# Mutating a minibinder against a DUF2171 domain

The binder covers an exposed strand and the neighbouring loops of a DUF2171 domain-containing protein from Chloroflexota, a surface where hydrophobic side chains lie among positively charged ones.

Target sequence: MRESNQVMEEKIMVDGRIHLPKPNPAPQEIQRGMKVMSSDGREVGFVAAVIIQKETDSVTHILLGHIPVTPDYRRIPVTLVENVDEDTVFLNIIHQAVDKLAVHQPD

Starting binder, 77 residues: GRYKDGRYTVRIKKPSGELLKEFTVTTFKDLVLTTENAMKELKDYSPVDVYIEDENGEIVYFDNTGWDFIKDFLEAQ

In silico complex, binder last:
């Protein structure tokens, strides 16, 4: 019985940080030119633009760029961003799922 | 998709955040032409950050060296 309480307290301390996920990134946390990596470790492109909602001062999407330019755009919602480091955006989806975003256009 | 005529506010800033130029246009044609002219006028400041805000408060932020890609993206909307 005592050990279950200590285990719960230890998990709560670890989970306490986990249950406070960060909101949408602030504009300065994602910069144009950053590399974009899928969860299966492929470079899928770069941040060609950052889409910001003025009212919340928060990033909502990134625009995935590649060379050469295509007529179809890829908006990647920030809910698909796993984390960001100094020069890279890491997605929480595999590269095949990124490719499917490129074929879905707004209706 | 396509980019509509509507109110757009464009801000061009140094990487430091200093505002260099700001203007408002109401057609897509003027958005493109005026943004291009502004970037030419500011060529000595390059690279500069460009912010295009539509009337719904959505902002597209990019740097001027990516303009060809962004123009194509905006035309395809």
């Amino acid at each position: 019985m005592r050990e279950s309480n200590q285990v719960m307290e230890e998990k709560i301390m670890v989970d306490g940080r986990i249950h406070l996920p960060k909101p949408n990134p602030a504009p300065q946390e994602i910069q144009r030119g950053m590399k974009v990596m899928s969860s299966d470790g492929r470079e899928v492109g770069f941040v060609a633009a950052v889409i910001i909602q003025k009212e919340t001062d928060s990033v909502t999407h990134i625009l995935l760029g590649h060379i050469p330019v295509t007529p179809d755009y890829r908006r990647i919602p920030v809910t698909l961003v796993e984390n960001v480091d100094e020069d890279t955006v890491f997605l929480n989806i595999i590269h095949q799922a990124v490719d499917k975003l490129a074929v879905h256009q707004p209706d | 998709g396509r980019y509509k005529d509507g109110r757009y506010t464009v801000r061009i800033k140094k990487p430091s955040g200093e505002l260099l130029k700001e203007f408002t246009v109401t057609t897509f044609k003027d958005l493109v032409l005026t943004t291009e002219n502004a970037m030419k006028e500011l060529k000595d400041y390059s690279p500069v950050d460009v912010y295009i805000e539509d009337e719904n408060g959505e902002i597209v932020y990019f740097d001027n060296t990516g303009w060809d890609f962004i123009k194509d993206f905006l035309e395809a909307q």

The binder's fourth strand forms backbone hydrogen bonds with target Val50, Ile52 and Lys54, while its second helix rests against target Ala48, Leu63 and Tyr73. All structures here, and all verdicts on whether a mutation helps, harms or maintains binding, come from computation rather than experiment. Each mutant is made from and compared with the baseline, the best design so far.

## F69Y

Q: Binder Phe69, in the second helix, lies against target Ala48, Leu63, Gly65 and Val69. What does tyrosine do here?

A: Predicted binding is about the same, so the baseline stays. Tyr69 keeps those contacts, reaches target Tyr73 and hydrogen-bonds to the backbone of target Leu64 and Asp72. The new bonds may only repay the cost of taking the hydroxyl out of water.

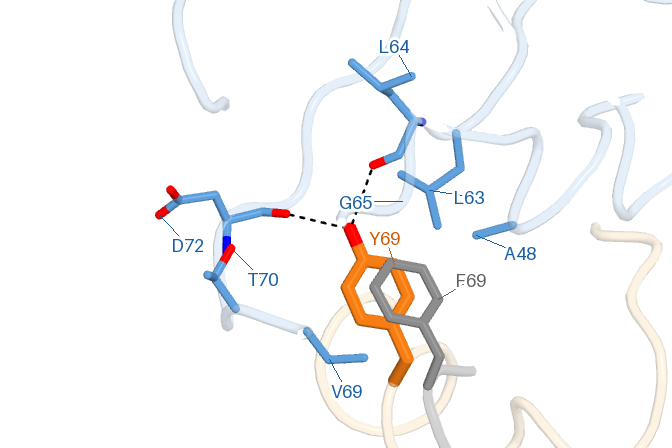
F69Y, with the old side chain gray, the new one orange, and target residues including Ala48, Leu63, Leu64 and Asp72 blue. The close-ups each come from a single predicted structure, whose polar contacts are dashed; the text goes by what most predictions agree on, which may be fewer bonds.

## D49N and I70Q

Q: Binder Asp49, in the third strand, forms a salt bridge with target Arg32, and Ile70, in the second helix, grazes target Ala48, Ala49 and Leu63. What if both become neutral amides?

A: The mutant comes out far behind in the prediction and is dropped. It cannot be placed reliably on the target. Losing the salt bridge or making a hydrophobic helix position polar could each contribute.

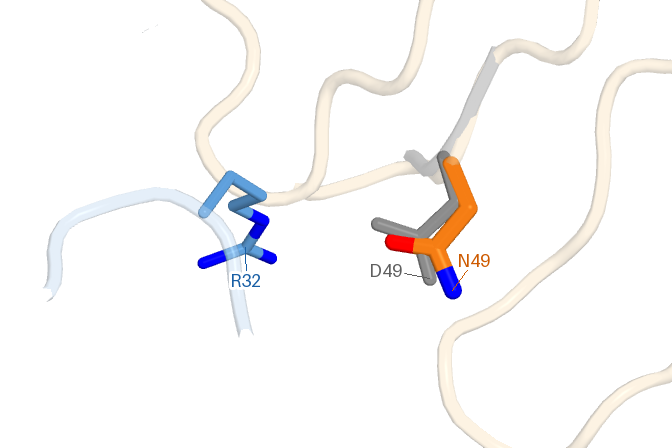
D49N laid onto the earlier design's pose, beside target Arg32.

## E75R

Q: Binder Glu75, in the second helix, has no lasting contact with the target. Does reversing its charge matter?

A: E75R is predicted to improve binding and joins the baseline. Arg75 makes no steady contact either, so the contacts do not explain the gain.

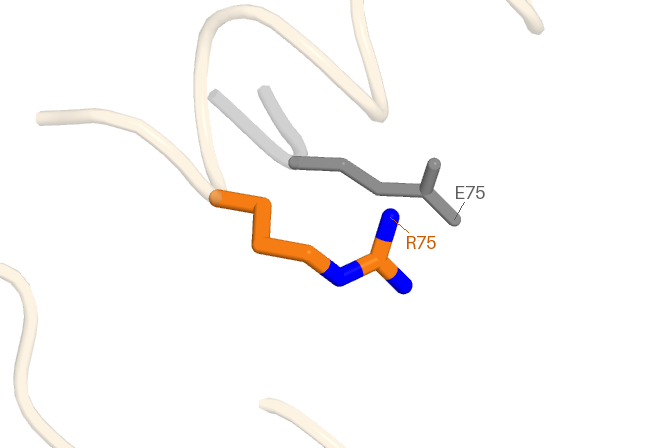
E75R, with no target residue close enough to draw.

## E58D and D63T

Q: Binder Glu58, in the fourth strand, touches target Ile51 and pairs with target Arg75, while loop residue Asp63 forms a salt bridge with target Arg32. How do aspartate and threonine compare?

A: Together they are predicted to impair binding severely, and neither is kept. No dependable bound arrangement emerges. A shorter acid may fall short of its arginine and threonine has no charge, so both salt bridges are at risk.

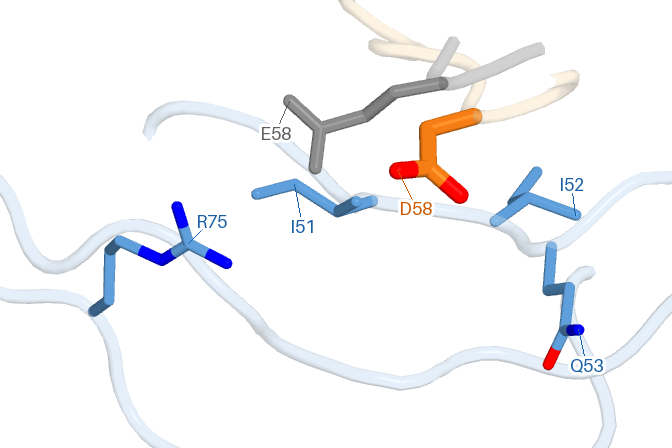
E58D near target Ile51, Ile52, Gln53 and Arg75.

## E53S

Q: In the binder's third strand, Glu53 lies along target Lys54 and forms a salt bridge with it. What happens with serine?

A: This single mutation puts the design far behind in the prediction, so Glu53 stays. The mutant's position on the target is uncertain. Serine is short and neutral, which suggests that glutamate's reach and charge matter here.

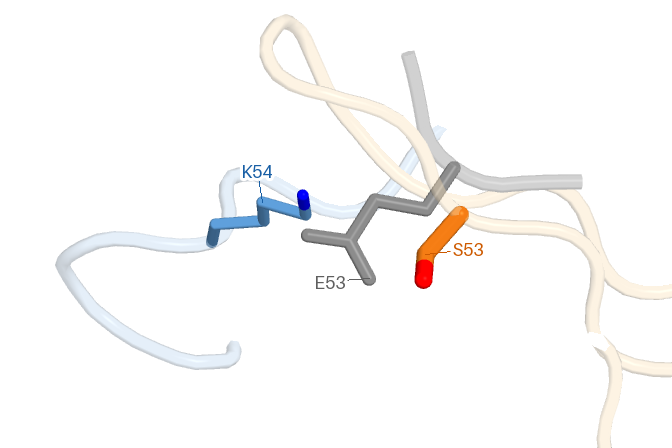
E53S beside target Lys54.

## P15K and D54S

Q: Neither binder Pro15, in a loop, nor Asp54, in the third strand, touches the target steadily. What follows when they become lysine and serine?

A: The pair comes out ahead in the prediction and is carried forward. Lys15 has no steady partner, and Ser54 only brushes target Pro106. The binder shifts, losing the salt bridge from Asp49 to target Arg32 and some packing against target Gly65 and Tyr73. These contacts offer no clear reason for the gain.

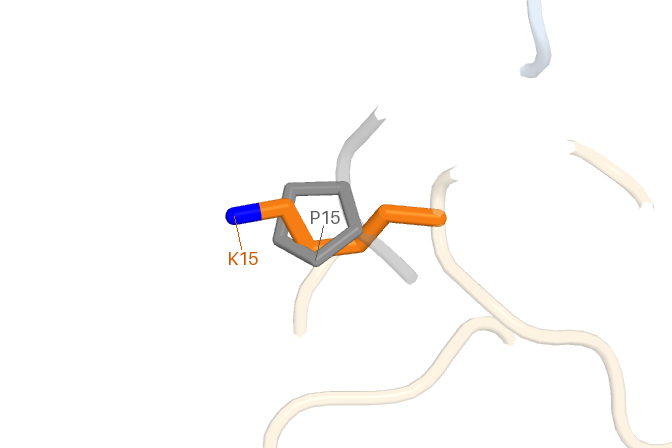
P15K, with no target residue near enough to show.

## F62M

Q: Binder Phe62, in the fourth strand, rests against target Arg32 and Ala49. How does methionine fare in its place?

A: It is predicted to impair binding, and Phe62 is retained. Met62 touches the same residues, but a flexible chain probably covers them less well than a flat, rigid ring.

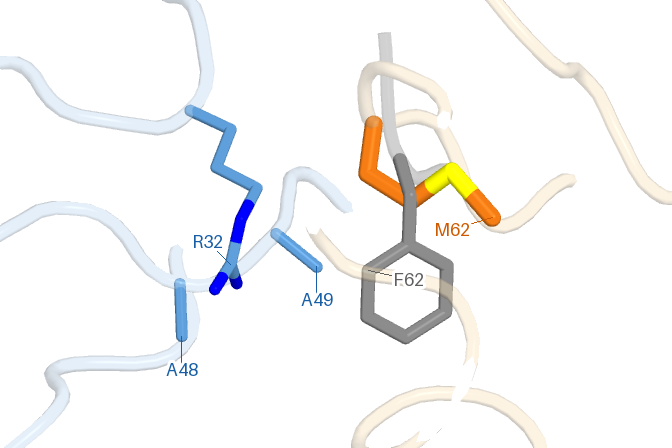
F62M beside target Arg32, Ala48 and Ala49.

## D49N and T65V

Q: Binder Asp49 now has no steady target partner, while loop residue Thr65 touches and hydrogen-bonds to target Arg32. What do asparagine and valine bring?

A: The prediction puts this mutant ahead, making it the baseline. Asn49 skims target Gly16, Val65 leans on target Arg32 without the hydrogen bond, and binder Tyr61 and Asp63 gain contact with target Ile18. That packing may explain the gain, though neither mutation can be credited alone. With its salt bridge already gone, Asp49 is plausibly easier to replace than before.

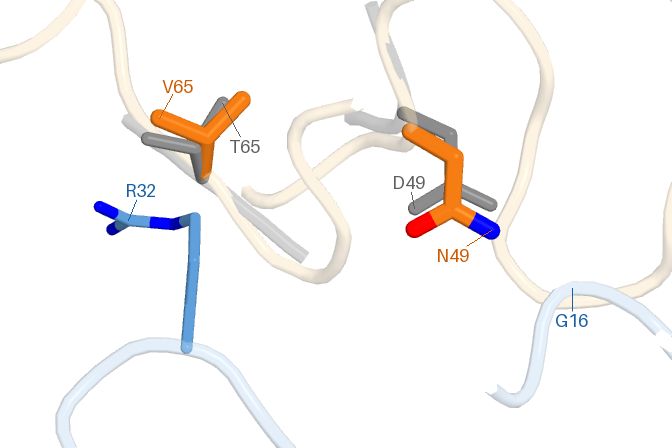
T65V and D49N with target Gly16 and Arg32.

## R2I and G57Q

Q: Binder Arg2, in a loop, forms a salt bridge with target Asp72 and touches target Gln105. Binder Gly57, in the fourth strand, shares a backbone hydrogen bond with target Lys54. What if they become isoleucine and glutamine?

A: The mutant comes out about level in the prediction and is not adopted. Ile2 loses the arginine's contacts, while Gln57 keeps the backbone bond and adds packing against target Lys54. The effects may be small or may cancel.

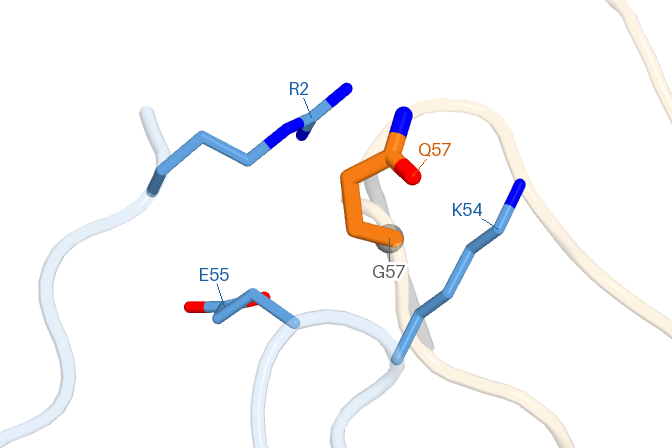
G57Q near the target's Arg2, Lys54 and Glu55.

## V65W and Q77F

Q: Binder Val65 sits against target Arg32, and the terminal Gln77 lightly touches target Pro71, Tyr73 and His104. What is the effect of aromatic rings at both sites?

A: Predicted binding is greatly impaired, and the baseline stands. Phe77 settles against target Tyr73 and His104, but Trp65 hardly meets target Arg32. Binder Asn64 gains a backbone hydrogen bond to that arginine, while binder Tyr51 leaves target Met13. Tryptophan may be too bulky for this loop, although its effect is not isolated.

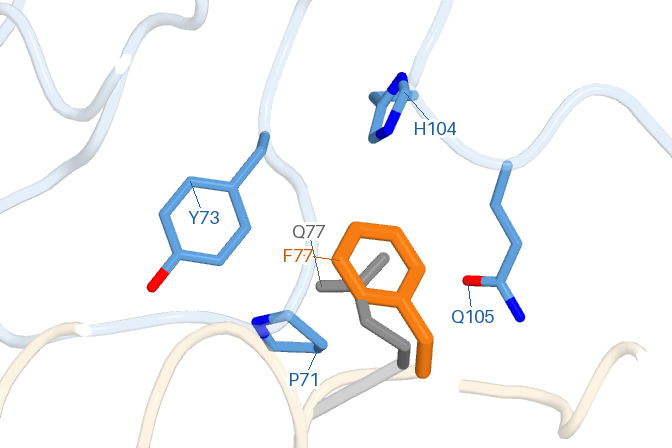
Q77F with target Pro71, Tyr73, His104 and Gln105.

## F62S

Q: Binder Phe62 still covers target Arg32 and Ala49. How does a small polar serine do there?

A: It falls far behind in the prediction and is discarded, with no trustworthy placement on the target. Taken with the milder loss for methionine, this suggests that the site favors a large hydrophobic surface, preferably a ring.

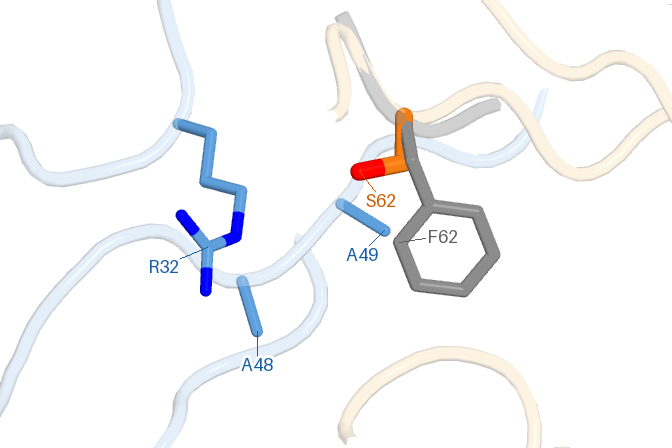
F62S beside target Arg32, Ala48 and Ala49.

## F28Y and I70L

Q: Binder Phe28 and Ile70, in the first and second helices, make no steady target contact in this baseline. What comes of swapping in tyrosine and leucine?

A: Predicted binding is essentially unchanged, and the baseline remains. Neither new residue engages the target, and both probably resemble the originals enough to preserve the fold.

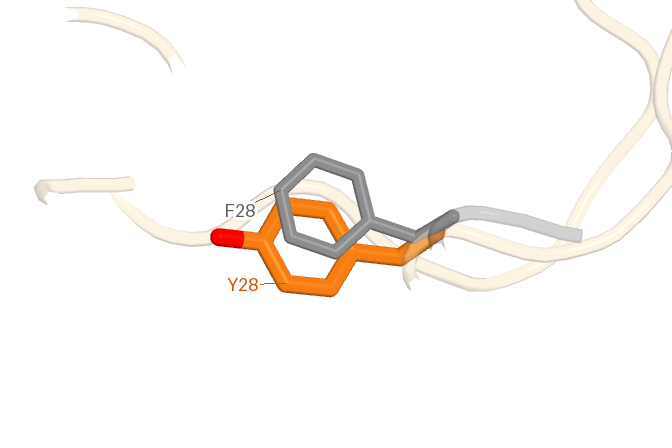
F28Y, with no target residue within drawing distance.

## I59V and F73L

Q: Binder Ile59, in the fourth strand, pairs its backbone with target Ile52 and touches target Lys54. Binder Phe73, in the second helix, lies on target Leu63 and Tyr73. What do smaller hydrophobic residues do?

A: They come out behind in the prediction and are left out. Val59 keeps its contacts, but Leu73 holds none. The binder shifts, gaining polar contacts through its Asp72 and Arg75 while its Tyr3 leaves target His104 and Pro106. The missing ring is the likelier cause, though valine may contribute.

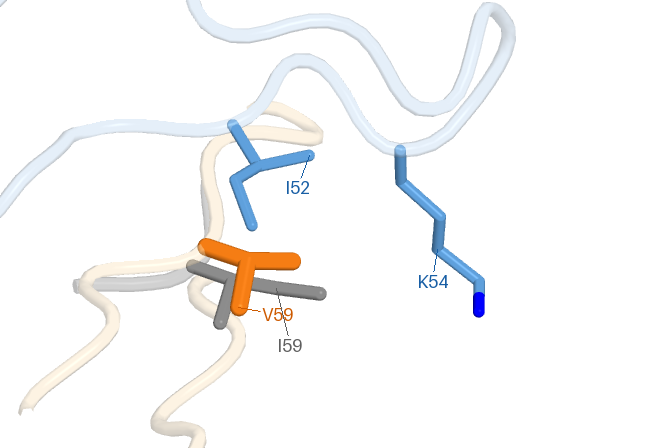
I59V beside target Ile52 and Lys54.

## Y61V and F62M

Q: Binder Tyr61, in the fourth strand, nestles among target Met13, Gly16, Ile18, Val50 and Ile52, hydrogen-bonding to the backbones of Gly16 and Val50. Its neighbour Phe62 covers target Arg32 and Ala49. What if they become valine and methionine?

A: The pair is predicted to impair binding sharply and is rejected. In a shifted pose, Val61 keeps only the backbone bond to target Val50 and contact with Ile52, while Met62 merely skims the surface. F62M is unfavorable alone in an earlier baseline, and losing tyrosine's reach probably adds to the cost.

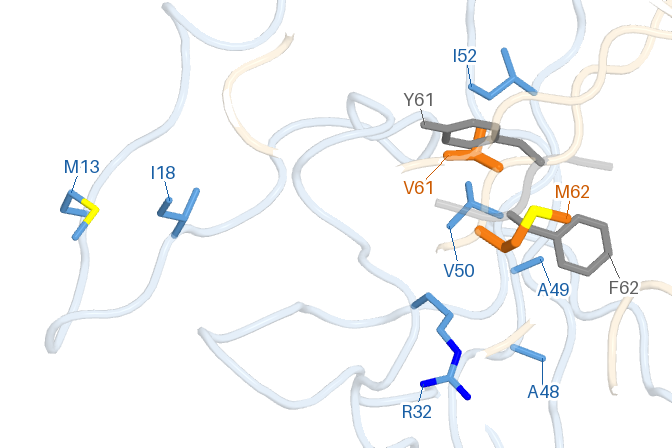
Y61V and F62M among target residues including Met13, Ile18, Arg32, Ala49, Val50 and Ile52.

## R2Q

Q: Binder Arg2 pairs with target Asp72 and touches target Gln105. What changes with an uncharged glutamine?

A: The prediction is roughly a tie, so Arg2 stays. Gln2 holds neither contact. As with isoleucine here, the result suggests that this loop's salt bridge adds little.

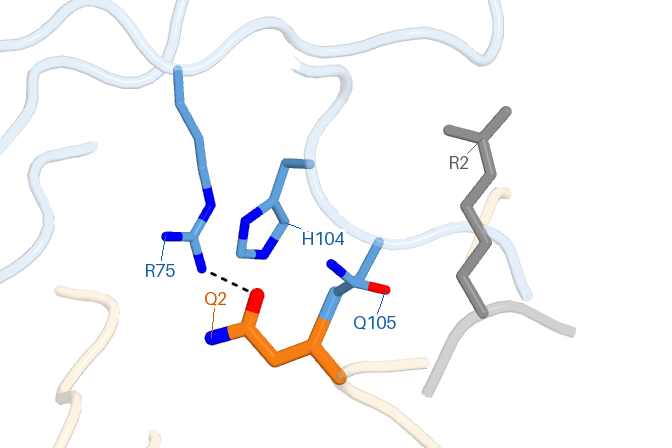
R2Q, with the old binder laid onto the new pose, near target Arg75, His104 and Gln105.

## N56Y and G57Y

Q: Binder Asn56, in a loop, brushes target Asp107, and Gly57 bonds to the backbone of target Lys54. How do adjacent tyrosines fare?

A: They land far behind in the prediction and are not kept. Tyr56 finds no steady partner, Tyr57 loses the backbone bond, and the binder shifts, parting its Tyr61 from target Gly16. Since glutamine appears tolerated at position 57, the trouble may be the bulky rings more than the loss of glycine.

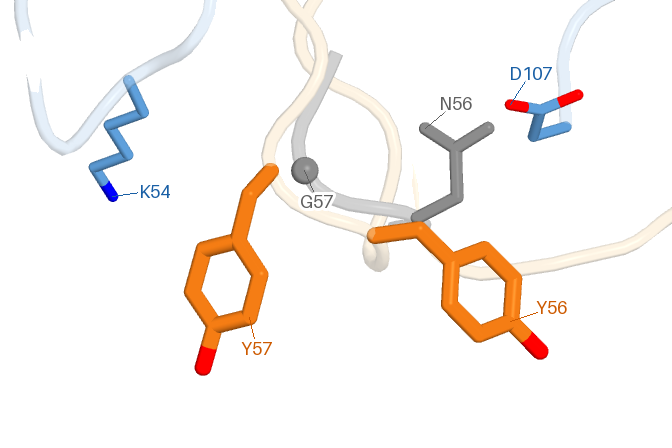
G57Y and N56Y with target Lys54 and Asp107.

## Y61N and V65L

Q: Binder Tyr61 spans the target's strand and its loop from Met13 to Ile18, while binder Val65 meets target Arg32. What results from asparagine and leucine?

A: The mutant is predicted to impair binding heavily, leaving the baseline in place. Asn61 holds target Val50 and Ile52 but misses the loop, Leu65 has no steady contact, and binder Tyr51, Phe62 and Asp63 lose packing too. This again points to the tyrosine, though a larger residue at position 65 may share the blame.

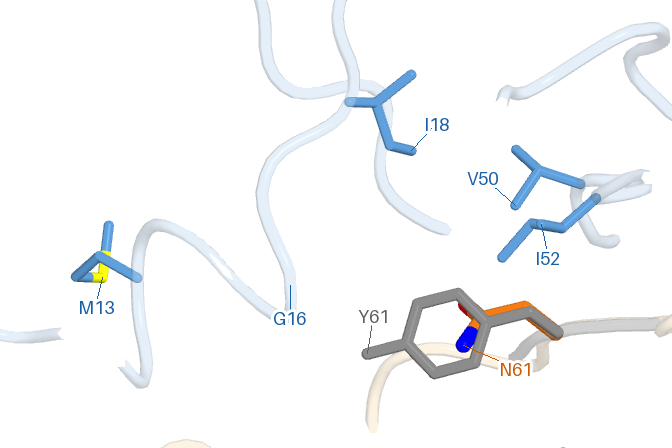
Y61N among target Met13, Gly16, Ile18, Val50 and Ile52.

## The resulting design

The best design overall carries P15K, D49N, D54S, T65V and E75R. It comes out far ahead of the start in the prediction, with a confidently modelled interface.

Final sequence: GRYKDGRYTVRIKKKSGELLKEFTVTTFKDLVLTTENAMKELKDYSPVNVYIESENGEIVYFDNVGWDFIKDFLRAQ

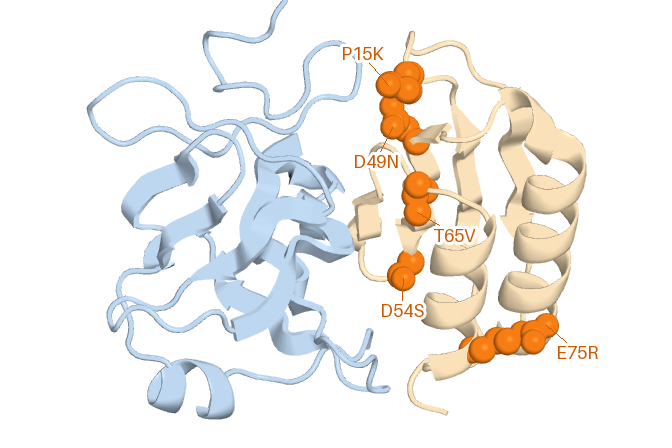
The final complex, with the target pale blue, the binder pale orange, and side chains that differ from the start as orange spheres.

## What this target wants from a binder

The predictions favor a binder strand that pairs with the backbone of target Val50, Ile52 and Lys54 and carries aromatic side chains: Tyr61 reaching target Met13, Gly16 and Ile18, and Phe62 covering target Arg32 and Ala49. Alongside it, the favored helix sets Phe69 against target Phe46 and Ala48, and Phe73 against target Leu63 and Tyr73.

They also favor acids facing the target's basic residues, most clearly binder Glu53 at target Lys54. Evidence for binder Glu58 at target Arg75, and for binder Asp63 and a compact Val65 at target Arg32, comes only from paired mutations, as does that for binder Tyr61 and Phe73.

The changes to avoid, by these predictions, are shrinking the interface rings, shortening or neutralizing those acids, and crowding binder positions 56, 57 and 65 with bulky side chains.